Tuning a nanobody against BamC

Our target is BamC from Kangiella koreensis, an assembly factor for bacterial outer membrane proteins. Here is its sequence: CSWFSAKDGTEDIDDRYMKSQQDLELQVPPNVKQIEVQDRYRVPEGVIITNRNAKGKALSLDPPQLLLVGGDGVREDSEQSHPTVWVRHQDTPFMNYVSRFMMQKNIPVISSTEKQISSDWISDEDEDIFSQYIGSYNLDGQRHKVTLEIIGQNANEVAVQARNTQSQRLVDDKWVTMNTSKTVASQFLNAFLGFYDTERTKEARERILEEGTINVSLGTNSQGQIALIAERDLIAIWEHLPSVLEDLNLSVSDRDQSAGIYYFNVKEPETGFWAWLWGNDETNAKVDMEPGDYQIHLAATTYGVSMTFKDEEGNLLDSNLVTKIYPEFAASFKSRGK

We start from this nanobody: QVQLVESGGGLVQAGGSLRLSCAASGFTFSDYVMAWFRRAPGKEREFVAAISWSGRTTFYTDSVKGRFTISRDHAKNTVSLQMNSLRPEDTAVYYCAADSEGYYFSRPSEYDYWGQGTRVTVSA

The predicted pose of the binder on its target:
């Protein structure tokens, strides 16, 4: 079963997150929108300001964002009472990235377990480290405690949640309790996700350089749809894909480089008396797909390139089918090197 | 010339306390993550504790949480490990380490500089 099939098994009711594009109405609507907004607009309005009189980056006046997510393989879980995202992750214990984030950003830690790390007070005096990643609305004179916690996990994903657990405001040289905020939690989560994205990008590029082959895994694209993830840059995958299709006896019928789309054909198997007589099975498709026309949509990702398979009409292929064809595509890509 | 010199090891009874110290020289101390590792006889080095360059962020291996405290003193260029409620399984050679990046602060292979180690023996 694919990564999506594992999700189906772990989330029996997750038709809401769904294997097809038609499930967007059941999905938390913001996953795609919030990811897209973060990538283009960051934190648009005065919700995230590093200090009152100076900015280290371009000032934005757009409205505040609940979650700002810059990479693929991350999707929001709006069903949670606190900001929560599912993050594609494998191999390394996820909490190692949370610990590195805290250490690298010099965030004070009051507790740490294998599933949870809680900060001590973070204030605008930490702005060079903390505020550079989240852009905070009016943090001047405030301090907050935040917690990052793993609240769910399957073979390929980890759900990480941020909570703002205590907040105070400085009044007449005294710290006075104020209401906690989902905005502060979201800003902290976004800061961590930016760090995580940077770290995973570095690790993916190092792996590509060290192995000299093109590794492909099952995963999701930036819209949460099942995809093959190739650990190389977009240009390299674009240039290799025709050869991969040829290796699998699939015909490139067209391509649109500006849209990142390859069109290919799966031909009818040669059967009947003449095929029996002449032995033409060497030219039949090497993947178990119905004959017809298909599309592969390429997009750059944090970990390389996502390849999303669609039918002739542009509908997402079933996750079981993508899982079934994945080994042949992965094998063909792996035989290609630097 | 970078040097890390540990001190404060010795023999102590179970339940006792010991304070290790590591004097650093030859680099800008405030730019480095500092850590303590230990190696029990016949075992590999294992992570004990790390502290960020400012001292604000600390991490501990599970077996020492609540008993050990890492700290640093920028005026003296030292990092210390206060070890309380010692147990026989804490018996090891303790090493001070420094790394300018601090990315993989629990991995021994990621540290640039190492001390010679100081022996701690906890008797039953």
């Amino acid at each position: 079963c694919s990564w999506f099939s594992a999700k189906d098994g772990t989330e029996d009711i997750d038709d809401r997150y769904m294997k097809s594009q038609q499930d967007l109405e059941l999905q938390v609507p913001p996953n795609v929108k919030q990811i897209e907004v973060q990538d283009r607009y960051r934190v648009p309005e005065g919700v995230i300001i590093t200090n009152r009189n100076a900015k280290g980056k371009a000032l934005s006046l757009d409205p505040p964002q609940l979650l700002l997510v810059g990479g693929d393989g991350v999707r929001e879980d709006s069903e949670q009472s606190h900001p929560t995202v599912w993050v594609r992750h494998q191999d390394t214990p996820f909490m190692n990235y949370v610990s590195r984030f805290m250490m690298q950003k010099n965030i004070p830690v009051i507790s740490s377990t294998e599933k949870q790390i809680s900060s001590d007070w973070i204030s605008d005096e930490d702005e060079d480290i903390f505020s550079q990643y989240i852009g905070s609305y009016n943090l001047d004179g405030q301090r907050h405690k935040v917690t990052l916690e793993i609240i769910g996990q399957n073979a390929n994903e980890v759900a990480v949640q941020a909570r703002n657990t205590q907040s105070q405001r400085l009044v007449d040289d005294k710290w006075v309790t104020m209401n906690t905020s989902k905005t502060v939690a979201s800003q902290f989560l976004n800061a961590f996700l930016g760090f995580y994205d940077t770290e995973r990008t570095k690790e993916a590029r190092e792996r590509i350089l060290e192995e000299g082959t093109i590794n492909v895994s099952l995963g999701t694209n930036s819209q949460g749809q099942i995809a093959l993830i190739a650990e190389r840059d977009l240009i390299a995958i674009w240039e290799h894909l025709p050869s991969v299709l040829e290796d699998l006896n699939l015909s490139v019928s067209d391509r649109d480089q500006s849209a990142g789309i390859y069109y290919f054909n799966v031909k009818e198997p040669e059967t009947g008396f003449w095929a029996w007589l002449w032995g033409n099975d060497e030219t039949n498709a090497k993947v178990d797909m119905e004959p017809g026309d298909y599309q592969i949509h390429l997009a750059a990702t944090t970990y390389g390139v996502s390849m999303t398979f669609k039918d002739e009409e542009g509908n997402l292929l079933d996750s079981n089918l993508v899982t079934k064809i994945y080994p042949e595509f992965a094998a063909s890509f792996k035989s290609r090197g630097k | 010339q970078v040097q890390l010199v540990e001190s404060g090891g010795g023999l102590v009874q179970a339940g006792g306390s010991l304070r290790l110290s590591c004097a650093a020289s030859g680099f800008t101390f405030s730019d480095y993550v500092m850590a303590w590792f230990r190696r029990a006889p016949g075992k590999e080095r294992e992570f004990v504790a790390a502290i960020s360059w400012s001292g604000r962020t600390t991490f501990y291996t599970d077996s020492v949480k609540g008993r050990f405290t890492i700290s640093r003193d920028h005026a003296k260029n030292t990092v210390s490990l206060q070890m309380n409620s010692l147990r026989p399984e804490d018996t090891a050679v303790y090493y001070c380490a420094a790394d300018s990046e601090g990315y993989y602060f629990s991995r021994p292979s990621e540290y640039d500089y190492w001390g010679q180690g100081t022996r701690v023996t906890v008797s039953a």

The site is a helix on BamC carrying Ser99, Arg100, Met103 and Gln104, together with the loop and strand after it and a neighbouring helix. Numbering runs sequentially along each chain, without an antibody scheme. Every structure here is modelled, and every binding outcome is computed rather than measured.

At the start, the nanobody's CDR2 lies against the target loop around Asn106, its Phe59 sits among mostly hydrophobic side chains, and the aromatic residues of CDR3 lean on the helix. We compare each mutant with its parent, the best design so far.

Basically, W53M+R56N+G102H+F105D pushes predicted binding far downward. In the parent, Trp53 rests on target Gln104, Arg56 pairs with target Asp126, and Phe105 covers target Ser99 and Met103, while Gly102 only grazes the helix. Losing rings and a salt bridge, and bringing a charge toward methionine, could all be costly, but the mutant has no reliable pose to show which matters.

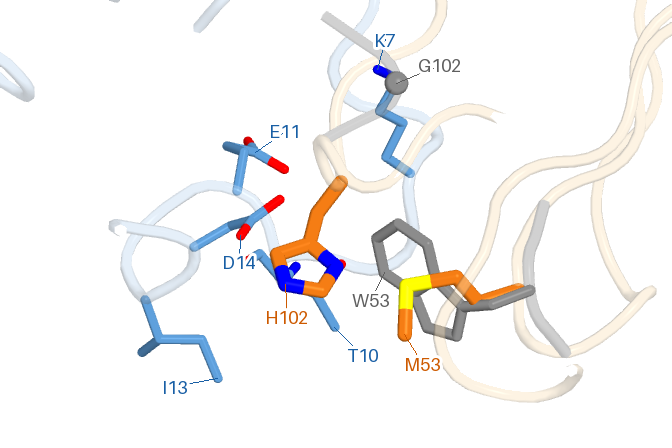
G102H and W53M near target Lys7, Glu11 and Asp14, with the parent laid onto the new pose, old side chains gray, new ones orange and target residues blue. Throughout, dashed lines are the polar contacts of just the one model drawn; the text goes by what most predictions agree on, which may be fewer bonds.

The I51D+S54K+R56V+E101L mutations leave predicted affinity about where it was, so the parent stays. Binder Lys54 lies against target Asn106 where serine made a hydrogen bond, and Val56 gives up target Pro108 and Asp126. Binder Thr57 now touches Asn106 too, which may compensate. Position 51 remains marginal, and position 101 keeps its hydrogen bond to target Gln104, which uses the binder's backbone.

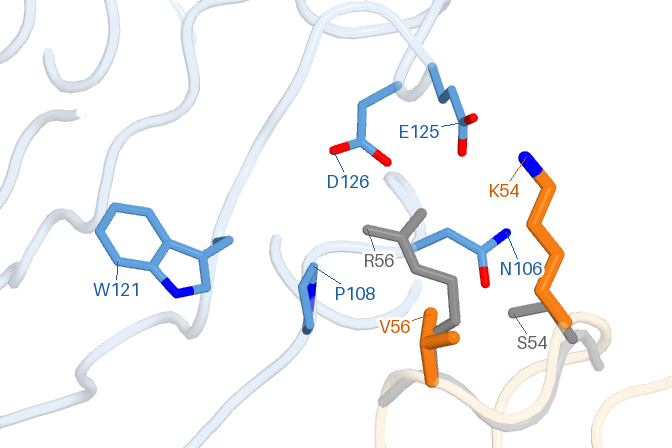
R56V and S54K beside target Asn106, Pro108 and Asp126.

Predicted affinity after D31S+S54R+E101T: essentially unchanged. Binder Arg54 trades the hydrogen bond to target Asn106 for packing, and joins Arg56 in salt bridges to target Asp128. Binder Ser31 stays off the interface, and Thr101 keeps the backbone bond. Exposed ion pairs compete with water, which may be why these bring no net gain. We keep the parent.

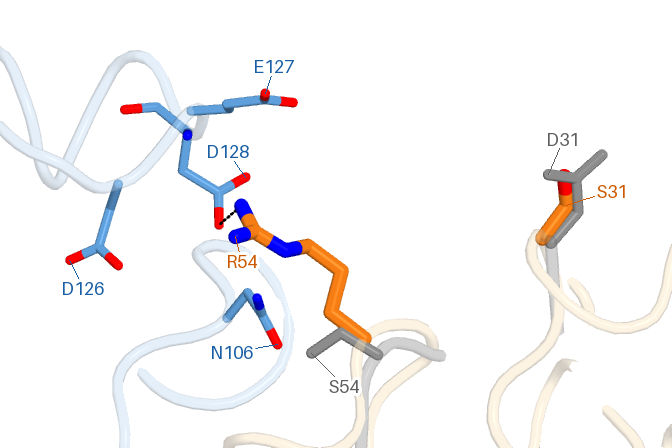
S54R and D31S with target Asn106, Asp126 and Asp128.

Judged against the parent, D31S+E101T+S106L+R107Y+E110R confers slightly improved predicted binding. Binder positions 106 and 107, previously without steady partners, both reach target Asn96, leucine by packing and tyrosine by a hydrogen bond. Positions 31 and 110 stay free, and 101 keeps its backbone bond. The wider footprint may help, though the pose also shifts. This becomes the parent.

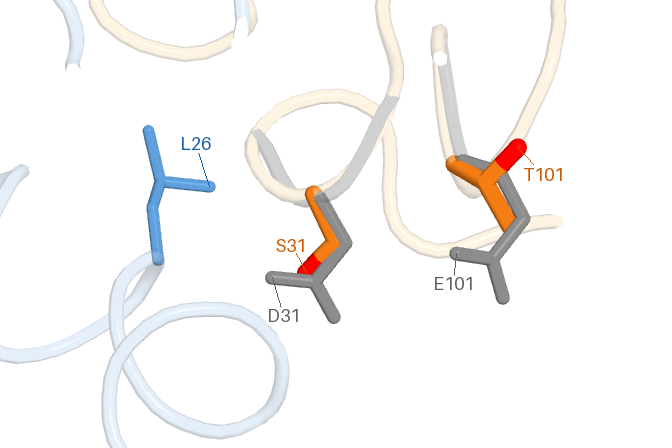
E101T and D31S with target Leu26, the parent superimposed on the new pose.

With L106E, the binder is predicted to bind less readily. Position 106 leaves target Asn96 for a salt bridge to target Arg100. That sounds attractive, but the pose moves, and despite some new contacts, binder Thr101 loses its bond to target Gln104 and binder Phe59 loses target Val109. The rearrangement may cost more than the ion pair returns, and we keep leucine.

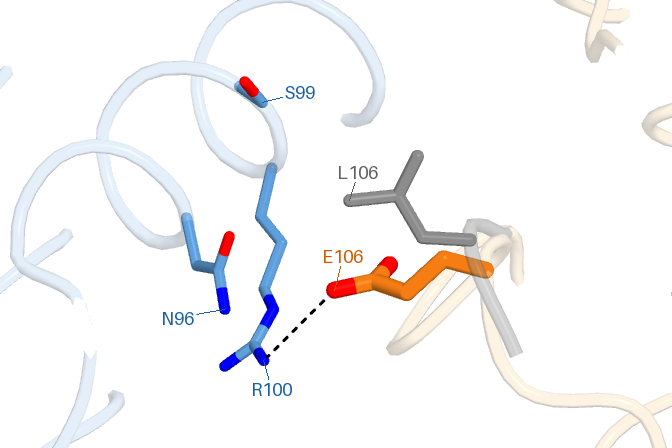
L106E beside target Asn96, Ser99 and Arg100.

Basically, T101Y+L106D pushes modelled binding downward. It replaces the threonine whose backbone bonds to target Gln104 and the leucine resting on target Asn96. No trustworthy pose emerges, so contacts cannot explain the drop, and the parent stands.

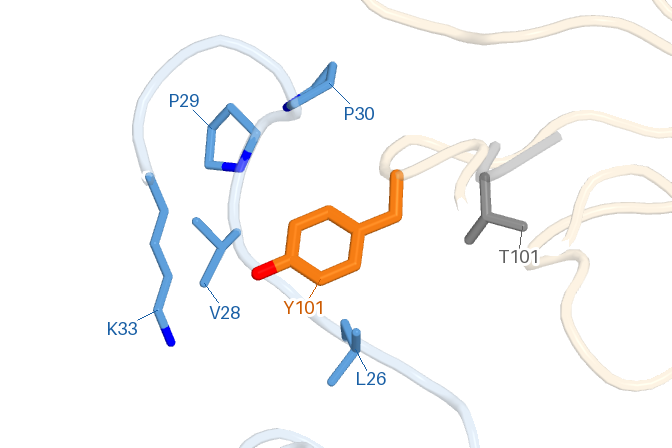
T101Y with target Leu26, Pro29 and Lys33.

The T101W+L106D+Y107T mutations greatly boost predicted affinity, and we carry them forward. Binder Asp106 exchanges leucine's contact with target Asn96 for a salt bridge to target Arg100. Binder Thr107 gives up the bond to Asn96, and Trp101 has no steady partner. In the shifted pose, binder Tyr103 settles against target Arg100, Met103 and Phe195, a plausible source of the gain. Aspartate was also in the previous mutant, so its value seems to depend on its neighbours.

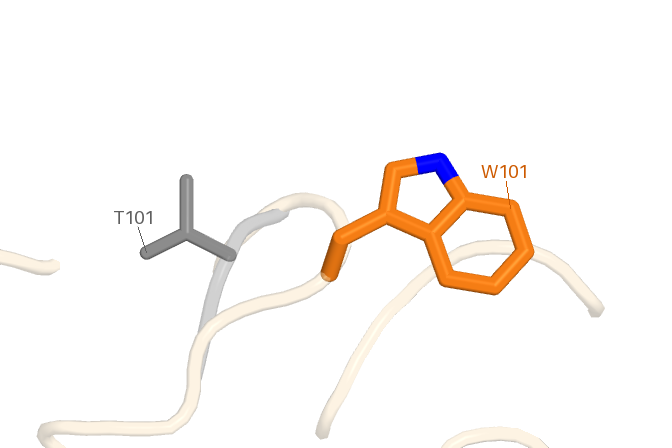
T101W, with no target residue near enough to draw.

Predicted affinity after S31Y+W101Y: reduced. Both positions acquire partners, Tyr31 touching target Ser2, and Tyr101 touching target Trp3 and hydrogen bonding to target Glu199 and Lys202. But the pose shifts, and binder Tyr103 comes off target Met103 and Gln104. Contacts with the target's N-terminal stretch may be a poor exchange for that packing. The parent stays.

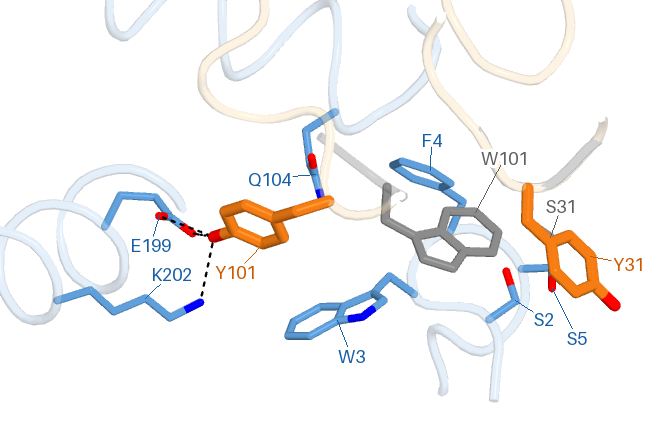
W101Y and S31Y with target Ser2, Trp3, Glu199 and Lys202, the parent overlaid on the new pose.

Judged against the parent, R56S+Y103R confers sharply diminished predicted binding. It removes the arginine paired with target Asp126, and the tyrosine that spans both helices and bonds to target Glu199. The model cannot place this mutant with confidence, but a positive charge next to target Arg100 is plausibly a poor substitute for that ring.

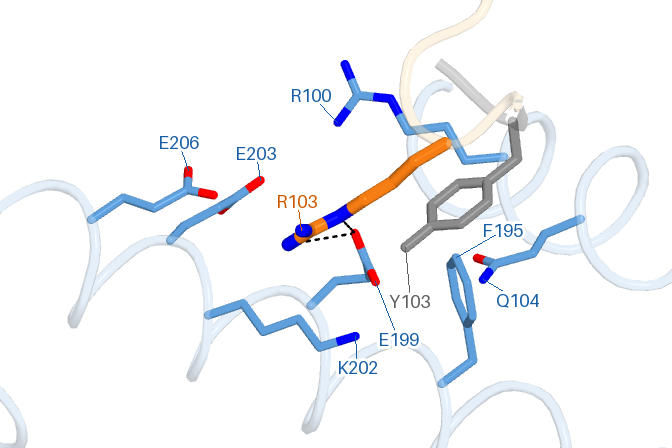
Y103R among target Arg100, Gln104, Phe195 and Glu199.

With S31D+V33I+W101T, the binder is expected to bind far less readily. Binder Asp31, at a previously free position, pairs with target Lys7, and binder Trp53 also engages the N-terminal stretch, while Ile33 and Thr101 make only glancing contact. Meanwhile binder Tyr103 loses target Arg100 and Met103. Again, packing on the helix may be worth more than what replaces it.

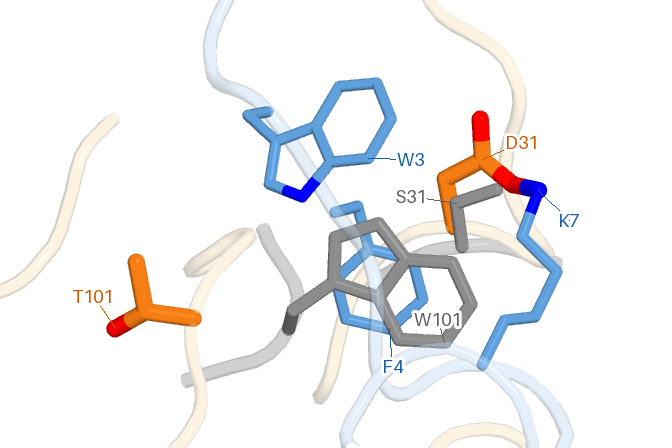
S31D and W101T near target Trp3, Phe4 and Lys7, the parent laid onto the new pose.

Basically, V33I+W101I drives predicted binding steeply downward. Binder Ile33 presses on target Met103, which valine only brushed, and Ile101 just grazes target Gln104. The pose shifts and binder Tyr103 loses Met103, perhaps part of the cost, though we cannot separate the two mutations. The Trp101 parent remains.

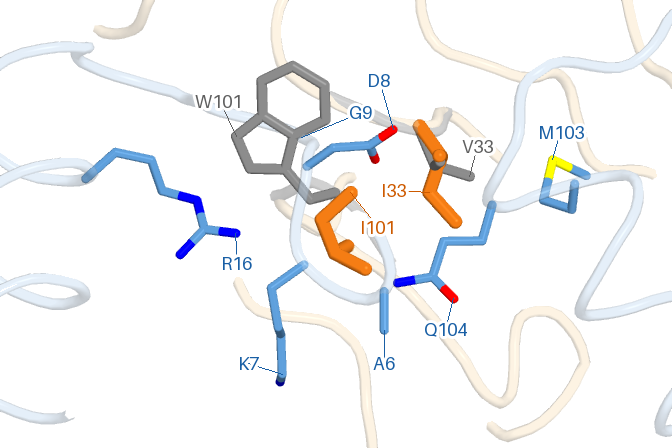
W101I and V33I with target Lys7, Met103 and Gln104, the parent overlaid on the new pose.

The S100R+W101Y mutations boost predicted affinity, giving us a new parent. Neither binder position has a steady target contact before or after, so the contacts do not explain the gain. An effect on the shape of CDR3 is one possibility.

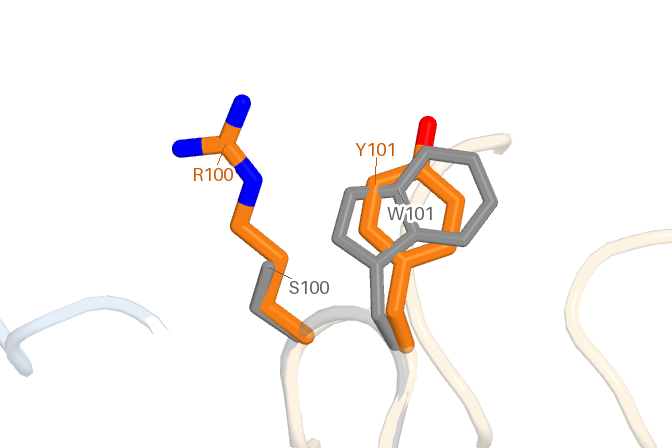
S100R and W101Y, the parent superimposed on the new pose, with no target residue close enough to show.

Predicted affinity after R100S+Y103W: slightly reduced. Binder Trp103 keeps most of tyrosine's packing and, like the restored Ser100, reaches target Arg16. However, tyrosine's hydrogen bond to target Glu199 disappears, and binder Tyr104 loses that glutamate too. A larger ring seems to fit, but may serve this polar edge less well. We keep the parent.

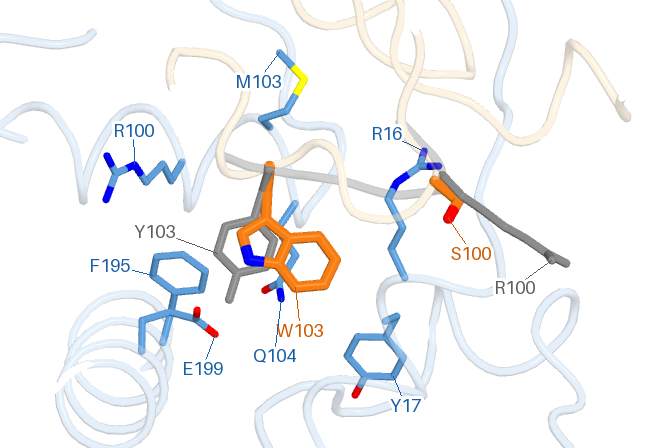
Y103W and R100S with target Arg16, Arg100, Phe195 and Glu199, the parent laid onto the new pose.

Judged against the parent, V33I+R100S+Y101Q confers diminished predicted binding and is set aside. Binder position 33 touches target Met103 as either valine or isoleucine, and positions 100 and 101 remain without steady partners. The contacts offer no explanation, although losing the ring at 101 might alter the loop.

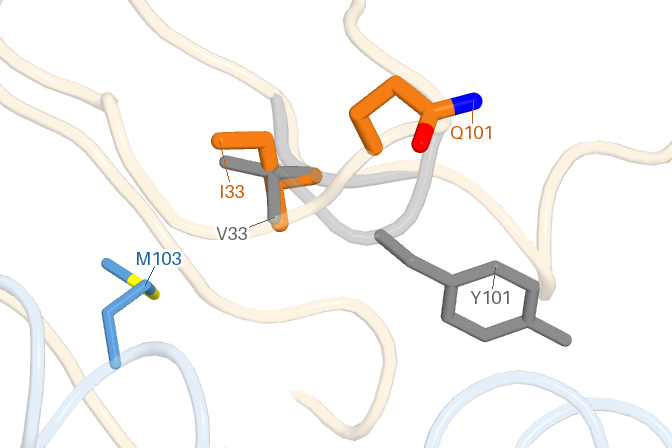
V33I and Y101Q with target Met103, the parent overlaid on the new pose.

With R100W+R110D+D112F, the binder is predicted to bind much less readily. None of these positions steadily touches the target in the parent, yet the mutant finds no dependable pose. Adding bulky rings and reversing a charge near the base of CDR3 may disturb how the loop presents its contact residues.

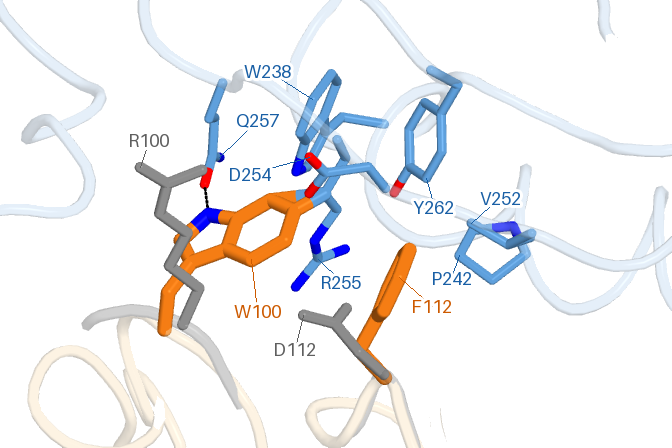
D112F and R100W near target Trp238, Arg255 and Tyr262, the parent superimposed on the new pose.

Basically, S31N+V33I+R100S pushes predicted binding upward, and we adopt it. Binder positions 31 and 100 still lack steady partners, and 33 still rests on target Met103. But the pose shifts, and binder Tyr101 now hydrogen bonds to target Glu199 and Lys202, and through its backbone to target Gln104. That may outweigh binder Tyr103 losing Met103, and Tyr103 and Tyr104 losing their bonds to Glu199. V33I+R100S fared worse alongside Y101Q, which points to Tyr101, Asn31 or both.

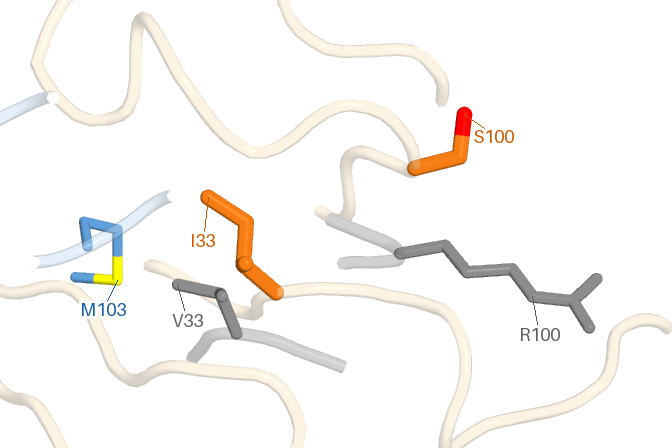
V33I and R100S with target Met103.

The S30R+N31D+D106E mutations compromise predicted affinity. Binder positions 30 and 31 stay off the target, and Glu106 preserves the salt bridge to target Arg100. Some contacts appear elsewhere, but binder Ile33 leaves target Met103, and binder Arg56 loses packing against target Asn106 and Asp126. Glutamate's extra length may change the fit, though the CDR1 charges could equally be responsible.

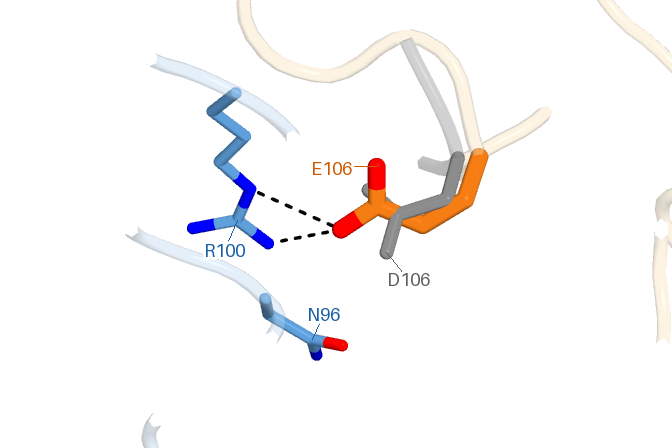
D106E beside target Asn96 and Arg100.

The best design overall is therefore the one produced by S31N+V33I+R100S. Relative to the start it carries D31N+V33I+E101Y+S106D+R107T+E110R, with a confidently modelled interface and far better predicted binding. Its sequence is: QVQLVESGGGLVQAGGSLRLSCAASGFTFSNYIMAWFRRAPGKEREFVAAISWSGRTTFYTDSVKGRFTISRDHAKNTVSLQMNSLRPEDTAVYYCAADSYGYYFDTPSRYDYWGQGTRVTVSA

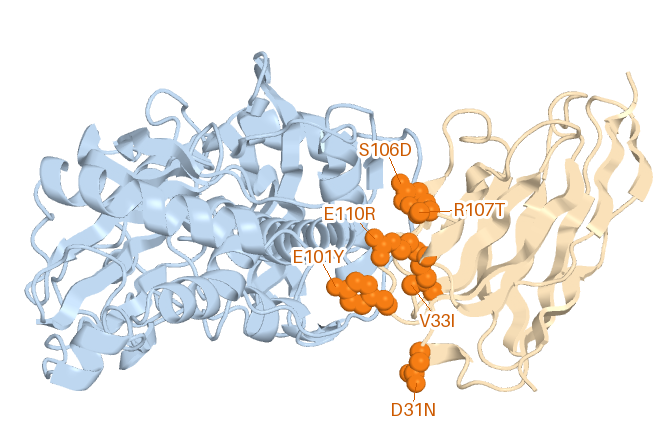
The final complex, with the target pale blue, the binder pale orange and side chains that differ from the start as orange spheres.

So what does this target want? The predictions favor keeping the original CDR2 surface: small hydrogen bonding serines at 52 and 54 for target Asn106, Trp53 on target Gln104, Arg56 for target Asp126, and Thr57 bonded to the backbone of target Ile107. Binder Phe59 supplies a hydrophobic ring for target Met102, Met103, Val109 and Ile117, and binder Ile33 adds an aliphatic contact with Met103. Positions 54 and 56 show some tolerance, though no replacement brings a predicted gain.

In CDR3, they favor aromatic rings with polar tips. Binder Tyr101, Tyr103 and Tyr104 between them cover target Arg100, Gln104 and Phe195 and hydrogen bond to target Glu199, Lys202 and Glu203, while binder Phe105 lies over target Ser99 and Met103. Complementary charges complete the surface: binder Asp106, accompanied by the small Thr107, meets target Arg100, and binder Arg110 meets target Glu206. These residues arrive in combinations, so the support is for the set.

The predictions discourage combinations that put charges in place of the rings at binder 103 or 105, place glutamate at 106, remove the ring at 101 once Asp106 is present, or load the base of CDR3 with bulky groups. They also give no reward for reaching the target's N-terminal stretch at the expense of contacts on the two helices.